Interviewer: What surface of the target does this binder cover?

Designer: A mostly helical face of cytochrome C from Sulfurovum sp., where a patch of phenylalanine and proline is bordered by lysines and glutamates. The binder, a 77-residue minibinder, lays its first two helices across it. Every structure and binding outcome here is a computed prediction, not a measurement.

Interviewer: The target sequence is: MKNVTKLALTALFGFAMLTTTVDAGSINKGQKIYAEKIKGQCADKTGGDFAVAFKQKEWEDAFKTGNFEVKVKEVCPKIETYKEKWTPHLFEFAYEYAGDTGNEPAC

The starting binder is: SMTPEDEALADLAADVFAQRGGSGAELIFEALKVLRQLRKARARAAAEGATREIRREIRRLERERRRFERIFRELAQ

Structure prediction before any mutation:
């Protein structure tokens, strides 16, 4: 850092701005899975409205006890198709944007 | 940014979860926590500058990521 020029420092800061969405990889996967696989089974509820339904600890406890899908179905009771490999990614998304976080997803 | 190695661990965790369900969930939660901490530390480095403390934390987390990757590769095979 101290050895970079003003231009290099600006470029690094600019790269950080450009790469922040890439840095949310598993959260991004969770958000995309929600939008593509869950939302249509959830009365088109937005991913943000889905995630705020529970606090971080509630999502965490559901995940740790093997009850994450149950918790998802509490928000989206009409789900017909759910694949367990979606769970860690959906969890990361829900956890990041949980009701007590104050965070809002970009979409 | 999320590296190919970070994405590989996330995908391995998903595969292990599909295989083991809730019985492995706590181990997977800890691995995912490492990835969340890496994302946040890298964002701080980009926003505030990569101080010695932030670089040390990133290296520690990358070691943890590699440890979980080895564990999950054995579990997924």
């Amino acid at each position: 850092m101290k050895n970079v020029t003003k231009l290099a420092l600006t470029a690094l800061f600019g790269f950080a701005m450009l790469t922040t969405t890439v840095d949310a990889g598993s959260i991004n996967k969770g958000q995309k899975i929600y939008a593509e696989k869950i939302k249509g089974q959830c009365a088109d509820k937005t991913g943000g409205d889905f995630a705020v339904a529970f606090k971080q600890k509630e999502w965490e406890d559901a995940f740790k006890t093997g009850n994450f899908e149950v918790k998802v179905k509490e928000v989206c009771p009409k789900i017909e198709t759910y694949k367990e490999k979606w769970t860690p990614h959906l969890f990361e998304f829900a956890y990041e944007y949980a009701g007590d976080t104050g965070n809002e997803p970009a979409c | 940014s999320m590296t190919p190695e970070d994405e590989a661990l996330a995908d391995l965790a998903a595969d292990v979860f599909a295989q083991r369900g809730g019985s492995g969930a706590e181990l997977i939660f800890e691995a995912l926590k490492v990835l969340r901490q890496l994302r946040k530390a890298r964002a701080r480095a980009a926003a505030e500058g990569a101080t010695r403390e932030i670089r040390r934390e990133i290296r520690r987390l990358e070691r943890e990521r590699r440890r979980f990757e080895r564990i999950f590769r054995e579990l997924a095979q």

The first design makes the binder mutations Ala14Gln and Leu32Lys. Ala14, in helix 1, rests on target Pro88 and His89, and Leu32, in helix 2, on target Pro88 and Glu92. Where does its predicted binding stand relative to the start?

Designer: Behind, so the start remains the running best. No reliable bound arrangement emerges. Longer polar side chains may fit poorly around target Pro88, but neither mutation can be blamed individually.

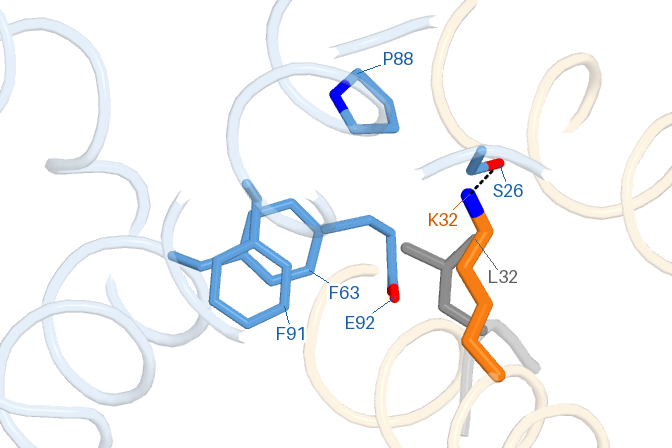
Leu32Lys near target Phe63, Pro88 and Glu92, with the old side chain gray, the new one orange and target residues blue. Only one of the repeated predictions is pictured each time, with dashes for its possible hydrogen bonds; some don't hold up in repeat predictions, and the text doesn't count them.

Interviewer: Binder Phe17, in helix 1, lies against target Phe63, Glu84, Thr87 and Pro88. Predict the consequence of Phe17Tyr for target engagement.

Designer: Much stronger engagement is predicted, and this becomes the running best. Tyrosine touches the same residues, so the contacts alone don't explain the gain. Plausibly the ring preserves the packing while its hydroxyl suits the polar edge of the site.

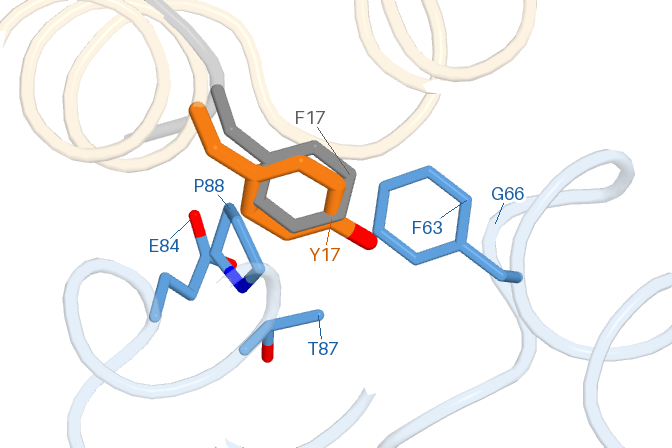
Phe17Tyr with target Phe63, Glu84, Thr87 and Pro88.

Interviewer: Binder Arg65, in helix 3, has no lasting contact with the target. Would ordering Arg65Met be expected to give me a better binder?

Designer: No, a worse one is predicted, so arginine stays. Methionine doesn't engage the target either. Binder Arg39 switches its salt bridge from target Glu96 to Glu92, but how a distant mutation would cause that, or the loss, is unclear.

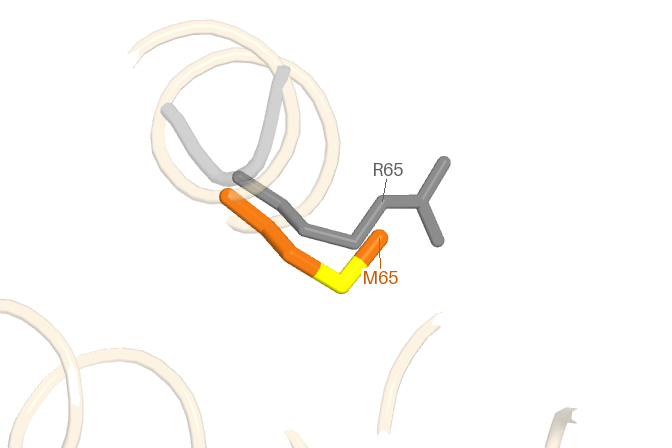
Arg65Met, with no target residue near enough to draw.

Interviewer: Next come Ile28Val, Ala46Glu and Ala76Leu. In helix 2, Ile28 sits against target Phe63 and Pro88. Ala46, in the same helix, and Ala76, in a loop, have no stable partners. Do these strengthen predicted binding?

Designer: No, computed binding stays about the same, and they aren't kept. Val28 holds target Phe63 but loses Pro88, Glu46 grazes target Thr21, and Leu76 stays off the interface. A slightly smaller hydrophobic residue seems tolerable at position 28.

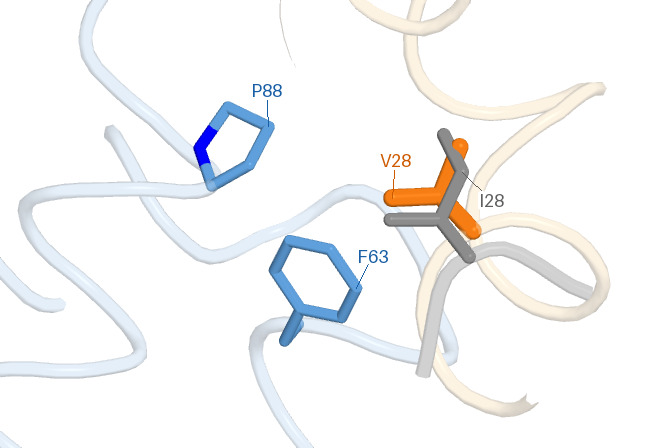
Ile28Val beside target Phe63 and Pro88.

Interviewer: Ser23Ala, in helix 2, and Glu74Arg, in helix 3, replace residues that make no consistent target contact. Where does that pair stand against the running best?

Designer: Level with it in predicted binding, so nothing is carried forward. Neither new side chain settles on the target, which probably explains why even a charge reversal matters little.

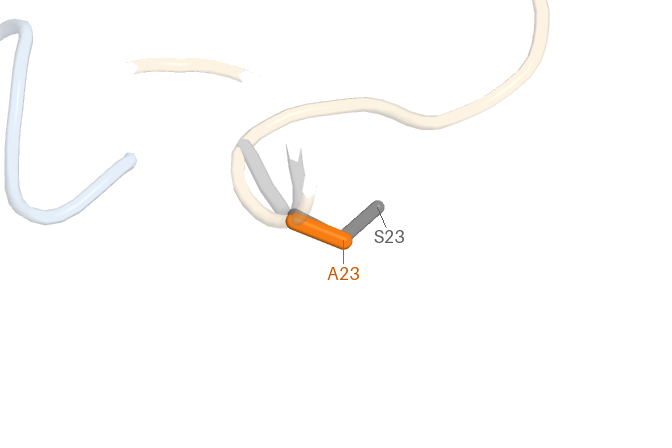
Ser23Ala, with no target residue within drawing range.

Interviewer: In helix 1, Glu7 has no regular partner, while Ala18 lies against target Lys85. What do you predict for Glu7Lys with Ala18His?

Designer: Much weaker predicted engagement, and both are dropped. The binder cannot be placed with confidence, so there are no new contacts to read. Histidine may be too bulky beside target Lys85, though the charge reversal could also contribute.

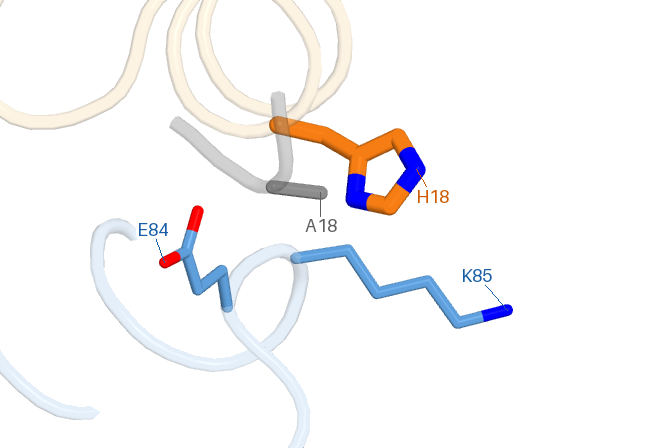
Ala18His near target Glu84 and Lys85.

Interviewer: Take Ala18Lys alone, replacing that same methyl group against target Lys85. Should I expect a better binder if I order it?

Designer: No, a far worse one by prediction, so Ala18 stays. The new lysine still lies against target Lys85. That puts like charges together and a long side chain where a short one fitted, and either could explain the loss.

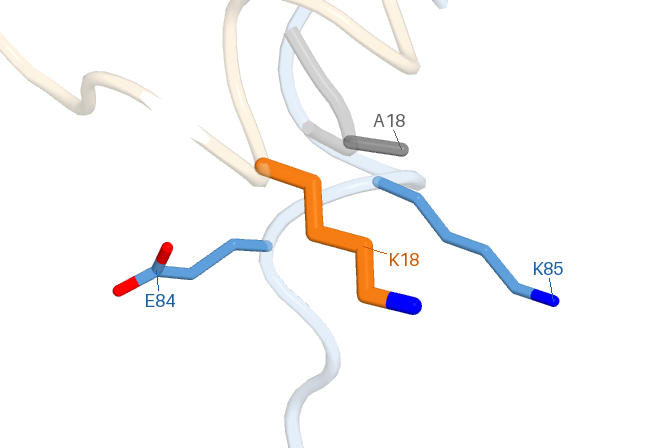
Ala18Lys near target Glu84 and Lys85.

Interviewer: In helix 2, Gly22 skims target Lys64 and Gly66, Ala25 meets target Phe63 and Lys64, and Leu32 meets target Pro88 and Glu92. Do Gly22Thr, Ala25Phe and Leu32Tyr together strengthen modelled binding?

Designer: No, modelled binding gets much weaker, and the set is discarded. Thr22 rests on target Lys64, Phe25 adds target Glu60, and Tyr32 adds target Phe91. The binder also shifts. Its Tyr17 gains a hydrogen bond to target Glu84 and its Phe29 reaches target Tyr95, while its Met2, Ala18 and Glu26 lose their packing on target Gly25, Lys85 and Lys64, respectively. The added bulk probably displaces the helices, so new contacts need not mean a better fit.

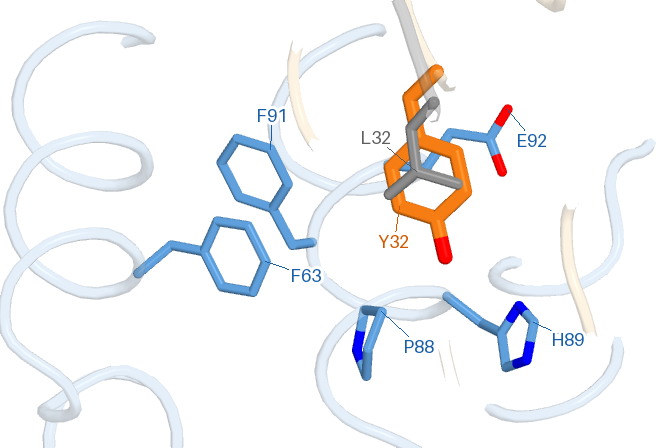
Leu32Tyr among target Phe63, Pro88, Phe91 and Glu92.

Interviewer: In the running best, helix 1 sets Ala14 against target Lys85 and His89, and Ala18 against that same lysine. Where does Ala14Gly with Ala18Gly stand?

Designer: Far ahead in predicted binding, so both join Tyr17 in the running best. Gly14 only brushes target Lys85, Pro88 and His89, and Gly18 brushes target Glu84 and Lys85. Glycine usually costs helix stability, but removing the methyl groups may let this helix settle more comfortably on the target. Each mutation's share is unknown.

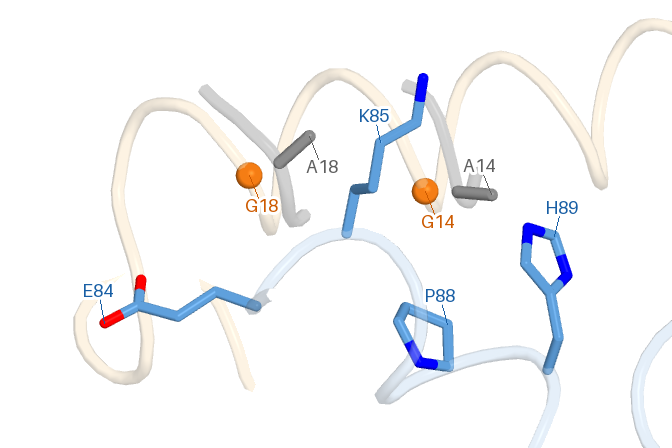
Ala14Gly and Ala18Gly with target Glu84, Lys85, Pro88 and His89.

Interviewer: Met2, in the binder's opening loop, now rests on target Ser26. Ala13 in helix 1 grazes target Pro88, and Glu26 in helix 2 grazes target Lys64. Predict the effect of Met2Leu, Ala13Tyr and Glu26Ser.

Designer: Engagement is expected to be much weaker, so none is kept. Leu2 lies on target Gly25, while Tyr13 and binder Ser26 keep their predecessors' faint contacts. These small differences don't account for so large a loss.

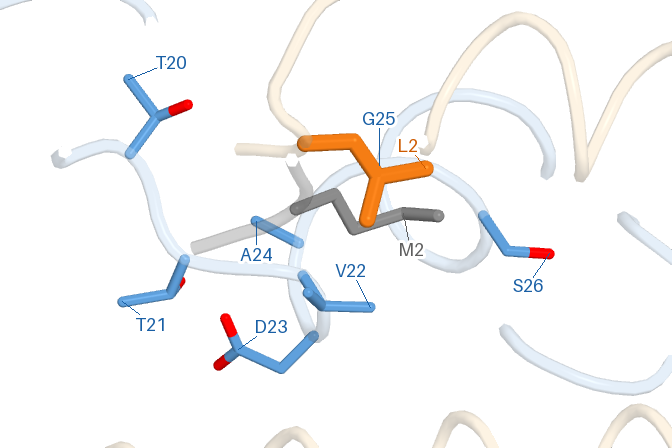
Met2Leu beside target residues Thr20 through Ser26, with the old binder overlaid on the new pose.

Interviewer: Binder Tyr17 sits among target Phe63, Glu84, Thr87 and Pro88. Would ordering Tyr17Trp get me a better predicted binder?

Designer: No, the prediction is far worse, and tyrosine stays. Tryptophan has the same neighbours, as phenylalanine did. I infer that the site cares about ring shape and the placement of a polar group, and that a larger, fused ring fits awkwardly.

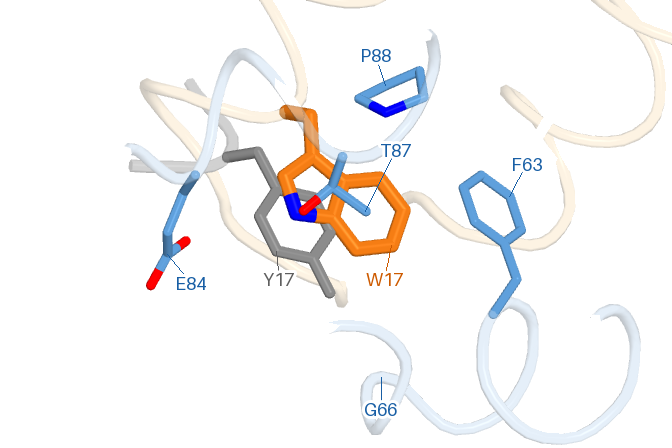
Tyr17Trp with target Phe63, Glu84, Thr87 and Pro88.

Interviewer: In helix 1, Asp11 and Asp15 form salt bridges with target Lys29 and Lys85, respectively. Binder Ala25 meets target Phe63 and Lys64. Does combining Asp11Tyr, Asp15Glu and Ala25Val strengthen computed binding?

Designer: No, computed binding weakens greatly, and the running best stands. Tyr11 loses the bridge and only skims target His89, whereas Glu15 and Val25 keep the old partners. The lost charge pair is a plausible cause, though crowding by valine or the longer acid could matter too.

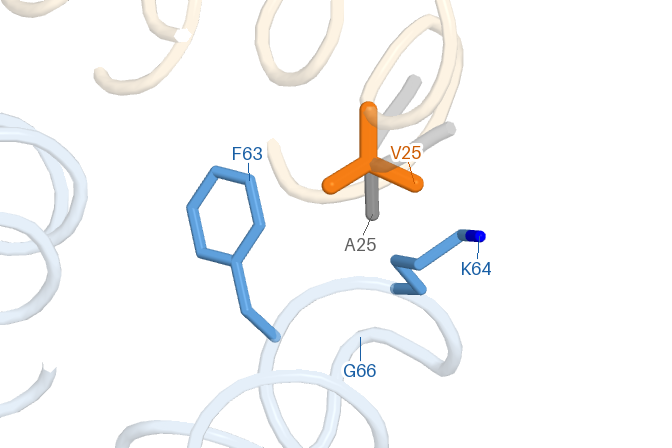
Ala25Val near target Phe63, Lys64 and Gly66.

Interviewer: Now consider Met2His, Ile28Val and Ile71Glu. Met2 rests on target Ser26, Ile28 on target Phe63 and Pro88, and Ile71, in helix 3, is off the interface. Where does this design stand?

Designer: Ahead in predicted binding, and all three enter the running best. His2 makes a backbone hydrogen bond to target Asp23, Val28 keeps both partners, and Glu71 has none. Binder Ala25 loses target Phe63. The hydrogen bond may help anchor the loop, but no mutation is isolated here.

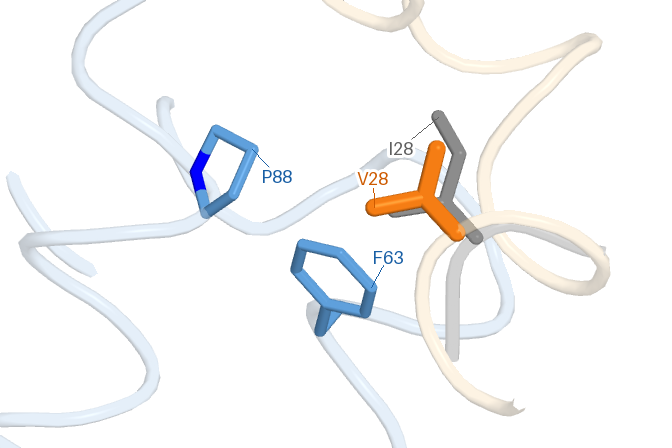
Ile28Val with target Phe63 and Pro88.

Interviewer: Binder Leu32 now contacts target Phe63, Pro88 and Glu92, while binder Ala46 has no stable partner. What consequence do you predict for Leu32Phe with Ala46Arg?

Designer: Much weaker modelled engagement, so both are left behind. Phe32 keeps target Pro88 and Glu92 but loses Phe63, and Arg46 finds no partner. Binder Ala25 regains target Phe63, but Val28 loses target Pro88 and Arg39 loses target Asp23. The rigid ring may disturb the packing around it.

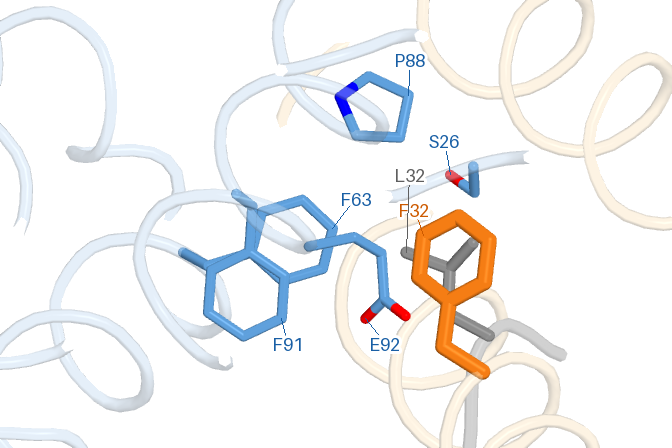
Leu32Phe among target Ser26, Phe63, Pro88 and Glu92.

Interviewer: Suppose Leu32Phe comes with Gly18Ala and Ala25Pro instead. Leu32 starts with those same contacts, Gly18 brushes target Glu84 and Lys85, and Ala25 rests on target Lys64. Would that order be expected to bind better?

Designer: No, it is predicted to be far worse, and isn't adopted. Ala18 presses on target Lys85, Pro25 on target Phe63 and Lys64, and Phe32 on target Ser26, Pro88 and Glu92. Binder Asp15 loses its bridge to target Lys85, and Val28 loses target Pro88. The methyl group, the ring and proline's constrained backbone could each contribute.

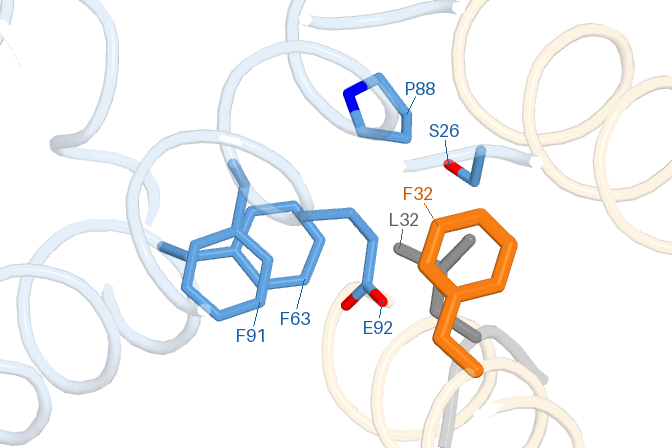
Leu32Phe with target Ser26, Pro88, Phe91 and Glu92.

Interviewer: Binder Glu26 makes only glancing contact with target Lys64. Does Glu26Gly strengthen predicted binding?

Designer: No, predicted binding stays about the same, so glutamate remains. Gly26 has no lasting contact, binder Ala25 regains target Phe63, and binder Arg39 loses target Asp23. This glutamate apparently contributes little, despite the opposite charge nearby.

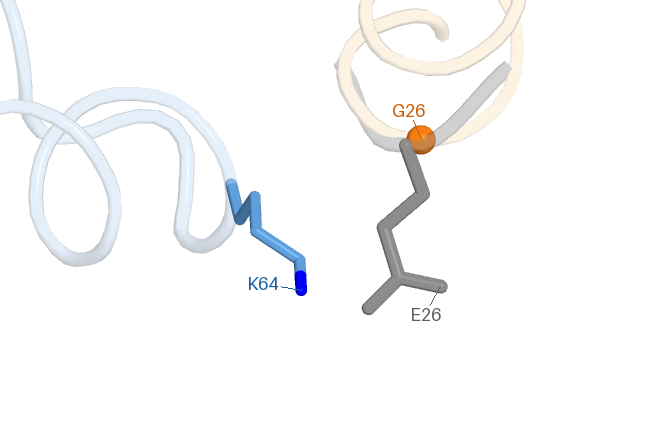
Glu26Gly beside target Lys64.

Interviewer: His2Met and Gly14Ala restore starting residues. His2 has its backbone hydrogen bond to target Asp23, and Gly14 skims target Lys85, Pro88 and His89. Where does the pair stand relative to the running best?

Designer: Behind it in computed binding, so His2 and Gly14 stay. Met2 lies on target Ala24 and Gly25 without the hydrogen bond, Ala14 meets target His89, and binder Arg39 loses target Asp23. This fits a benefit from the loop anchor, the glycine or both.

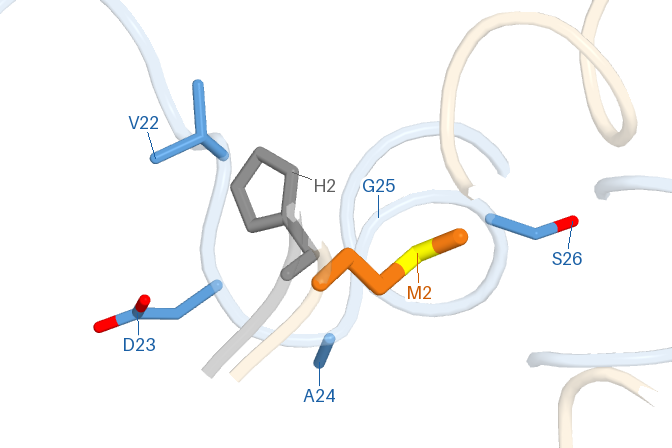
His2Met near target Asp23, Ala24, Gly25 and Ser26.

Interviewer: What about Leu32Arg alone, replacing the leucine on target Phe63, Pro88 and Glu92? Predict its effect on engagement.

Designer: Much weaker engagement is expected, and leucine stays. Arginine still lies against target Pro88 and Glu92, adding a hydrogen bond to the proline's backbone and a salt bridge with the glutamate, but it loses target Phe63. Those polar bonds probably don't repay the lost hydrophobic packing and the cost of taking a charge partly out of water.

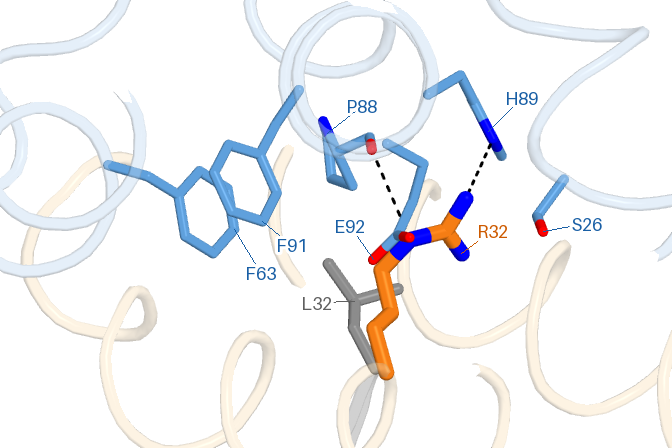
Leu32Arg among target Phe63, Pro88, His89 and Glu92.

Interviewer: Take Ala25Ile, Leu32Asp and Arg36Tyr, all in helix 2. Ala25 rests on target Lys64, and Leu32 on target Phe63, Pro88 and Glu92. Arg36 forms a salt bridge with target Glu92 and lies against target Tyr95. Would ordering these give me a better predicted binder?

Designer: No, a far worse one is predicted, with no dependable bound arrangement, so they are dropped. Aspartate probably clashes electrostatically with target Glu92 just as the complementary arginine disappears, and isoleucine may add crowding. Their effects can't be separated.

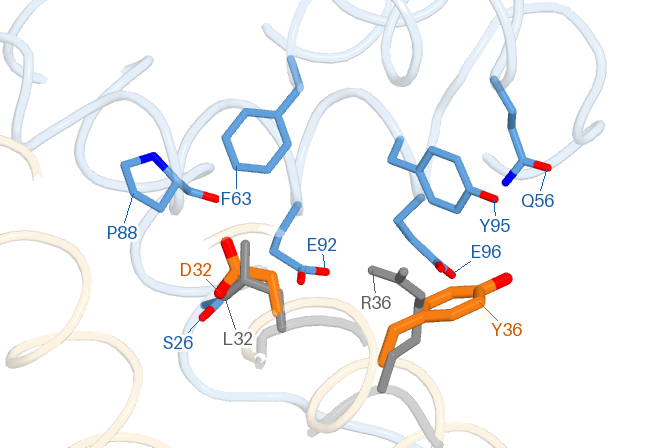
Arg36Tyr and Leu32Asp with target Phe63, Pro88, Glu92 and Tyr95.

Interviewer: Which design is best overall?

Designer: The one carrying Met2His, Ala14Gly, Phe17Tyr, Ala18Gly, Ile28Val and Ile71Glu. It is predicted to bind far better than the start, and its interface is modelled with confidence.

Its sequence is: SHTPEDEALADLAGDVYGQRGGSGAELVFEALKVLRQLRKARARAAAEGATREIRREIRRLERERRRFEREFRELAQ

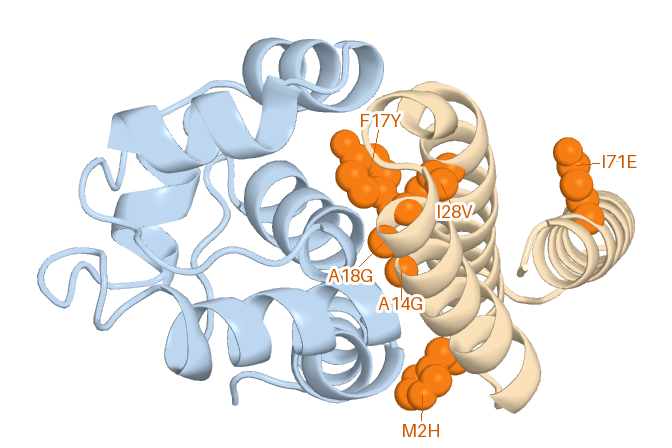
The whole final complex, with the target pale blue, the binder pale orange and side chains that differ from the start as orange spheres.

Interviewer: So what does this target want from a binder?

Designer: The predictions favor a closely fitted core over target Phe63 and Pro88. Binder position 17 prefers tyrosine to phenylalanine or tryptophan. Position 32 favors leucine: every design replacing it fares worse, though only arginine is tested alone. Position 28 appears to accept valine or isoleucine, and binder Phe29, never varied, covers target Glu60, Phe63, Lys64 and Phe91. Where helix 1 passes target Lys85 and His89, glycines at 14 and 18 are favored as a pair.

Around that core, the favored design matches charges, with binder Asp11 and Asp15 facing target Lys29 and Lys85, and binder Arg36 and Arg39 facing target Glu92 and Glu96. Its Ser1 and His2 make backbone hydrogen bonds to target Asp23. None of these polar links is tested in isolation.

The predictions argue against long side chains at binder position 18, against charge at 32 and, less certainly, against aromatic rings at 32, anything larger than alanine at 25, or giving up the salt bridges. On this surface, they reward a side chain that fits the available space over one that simply adds contacts.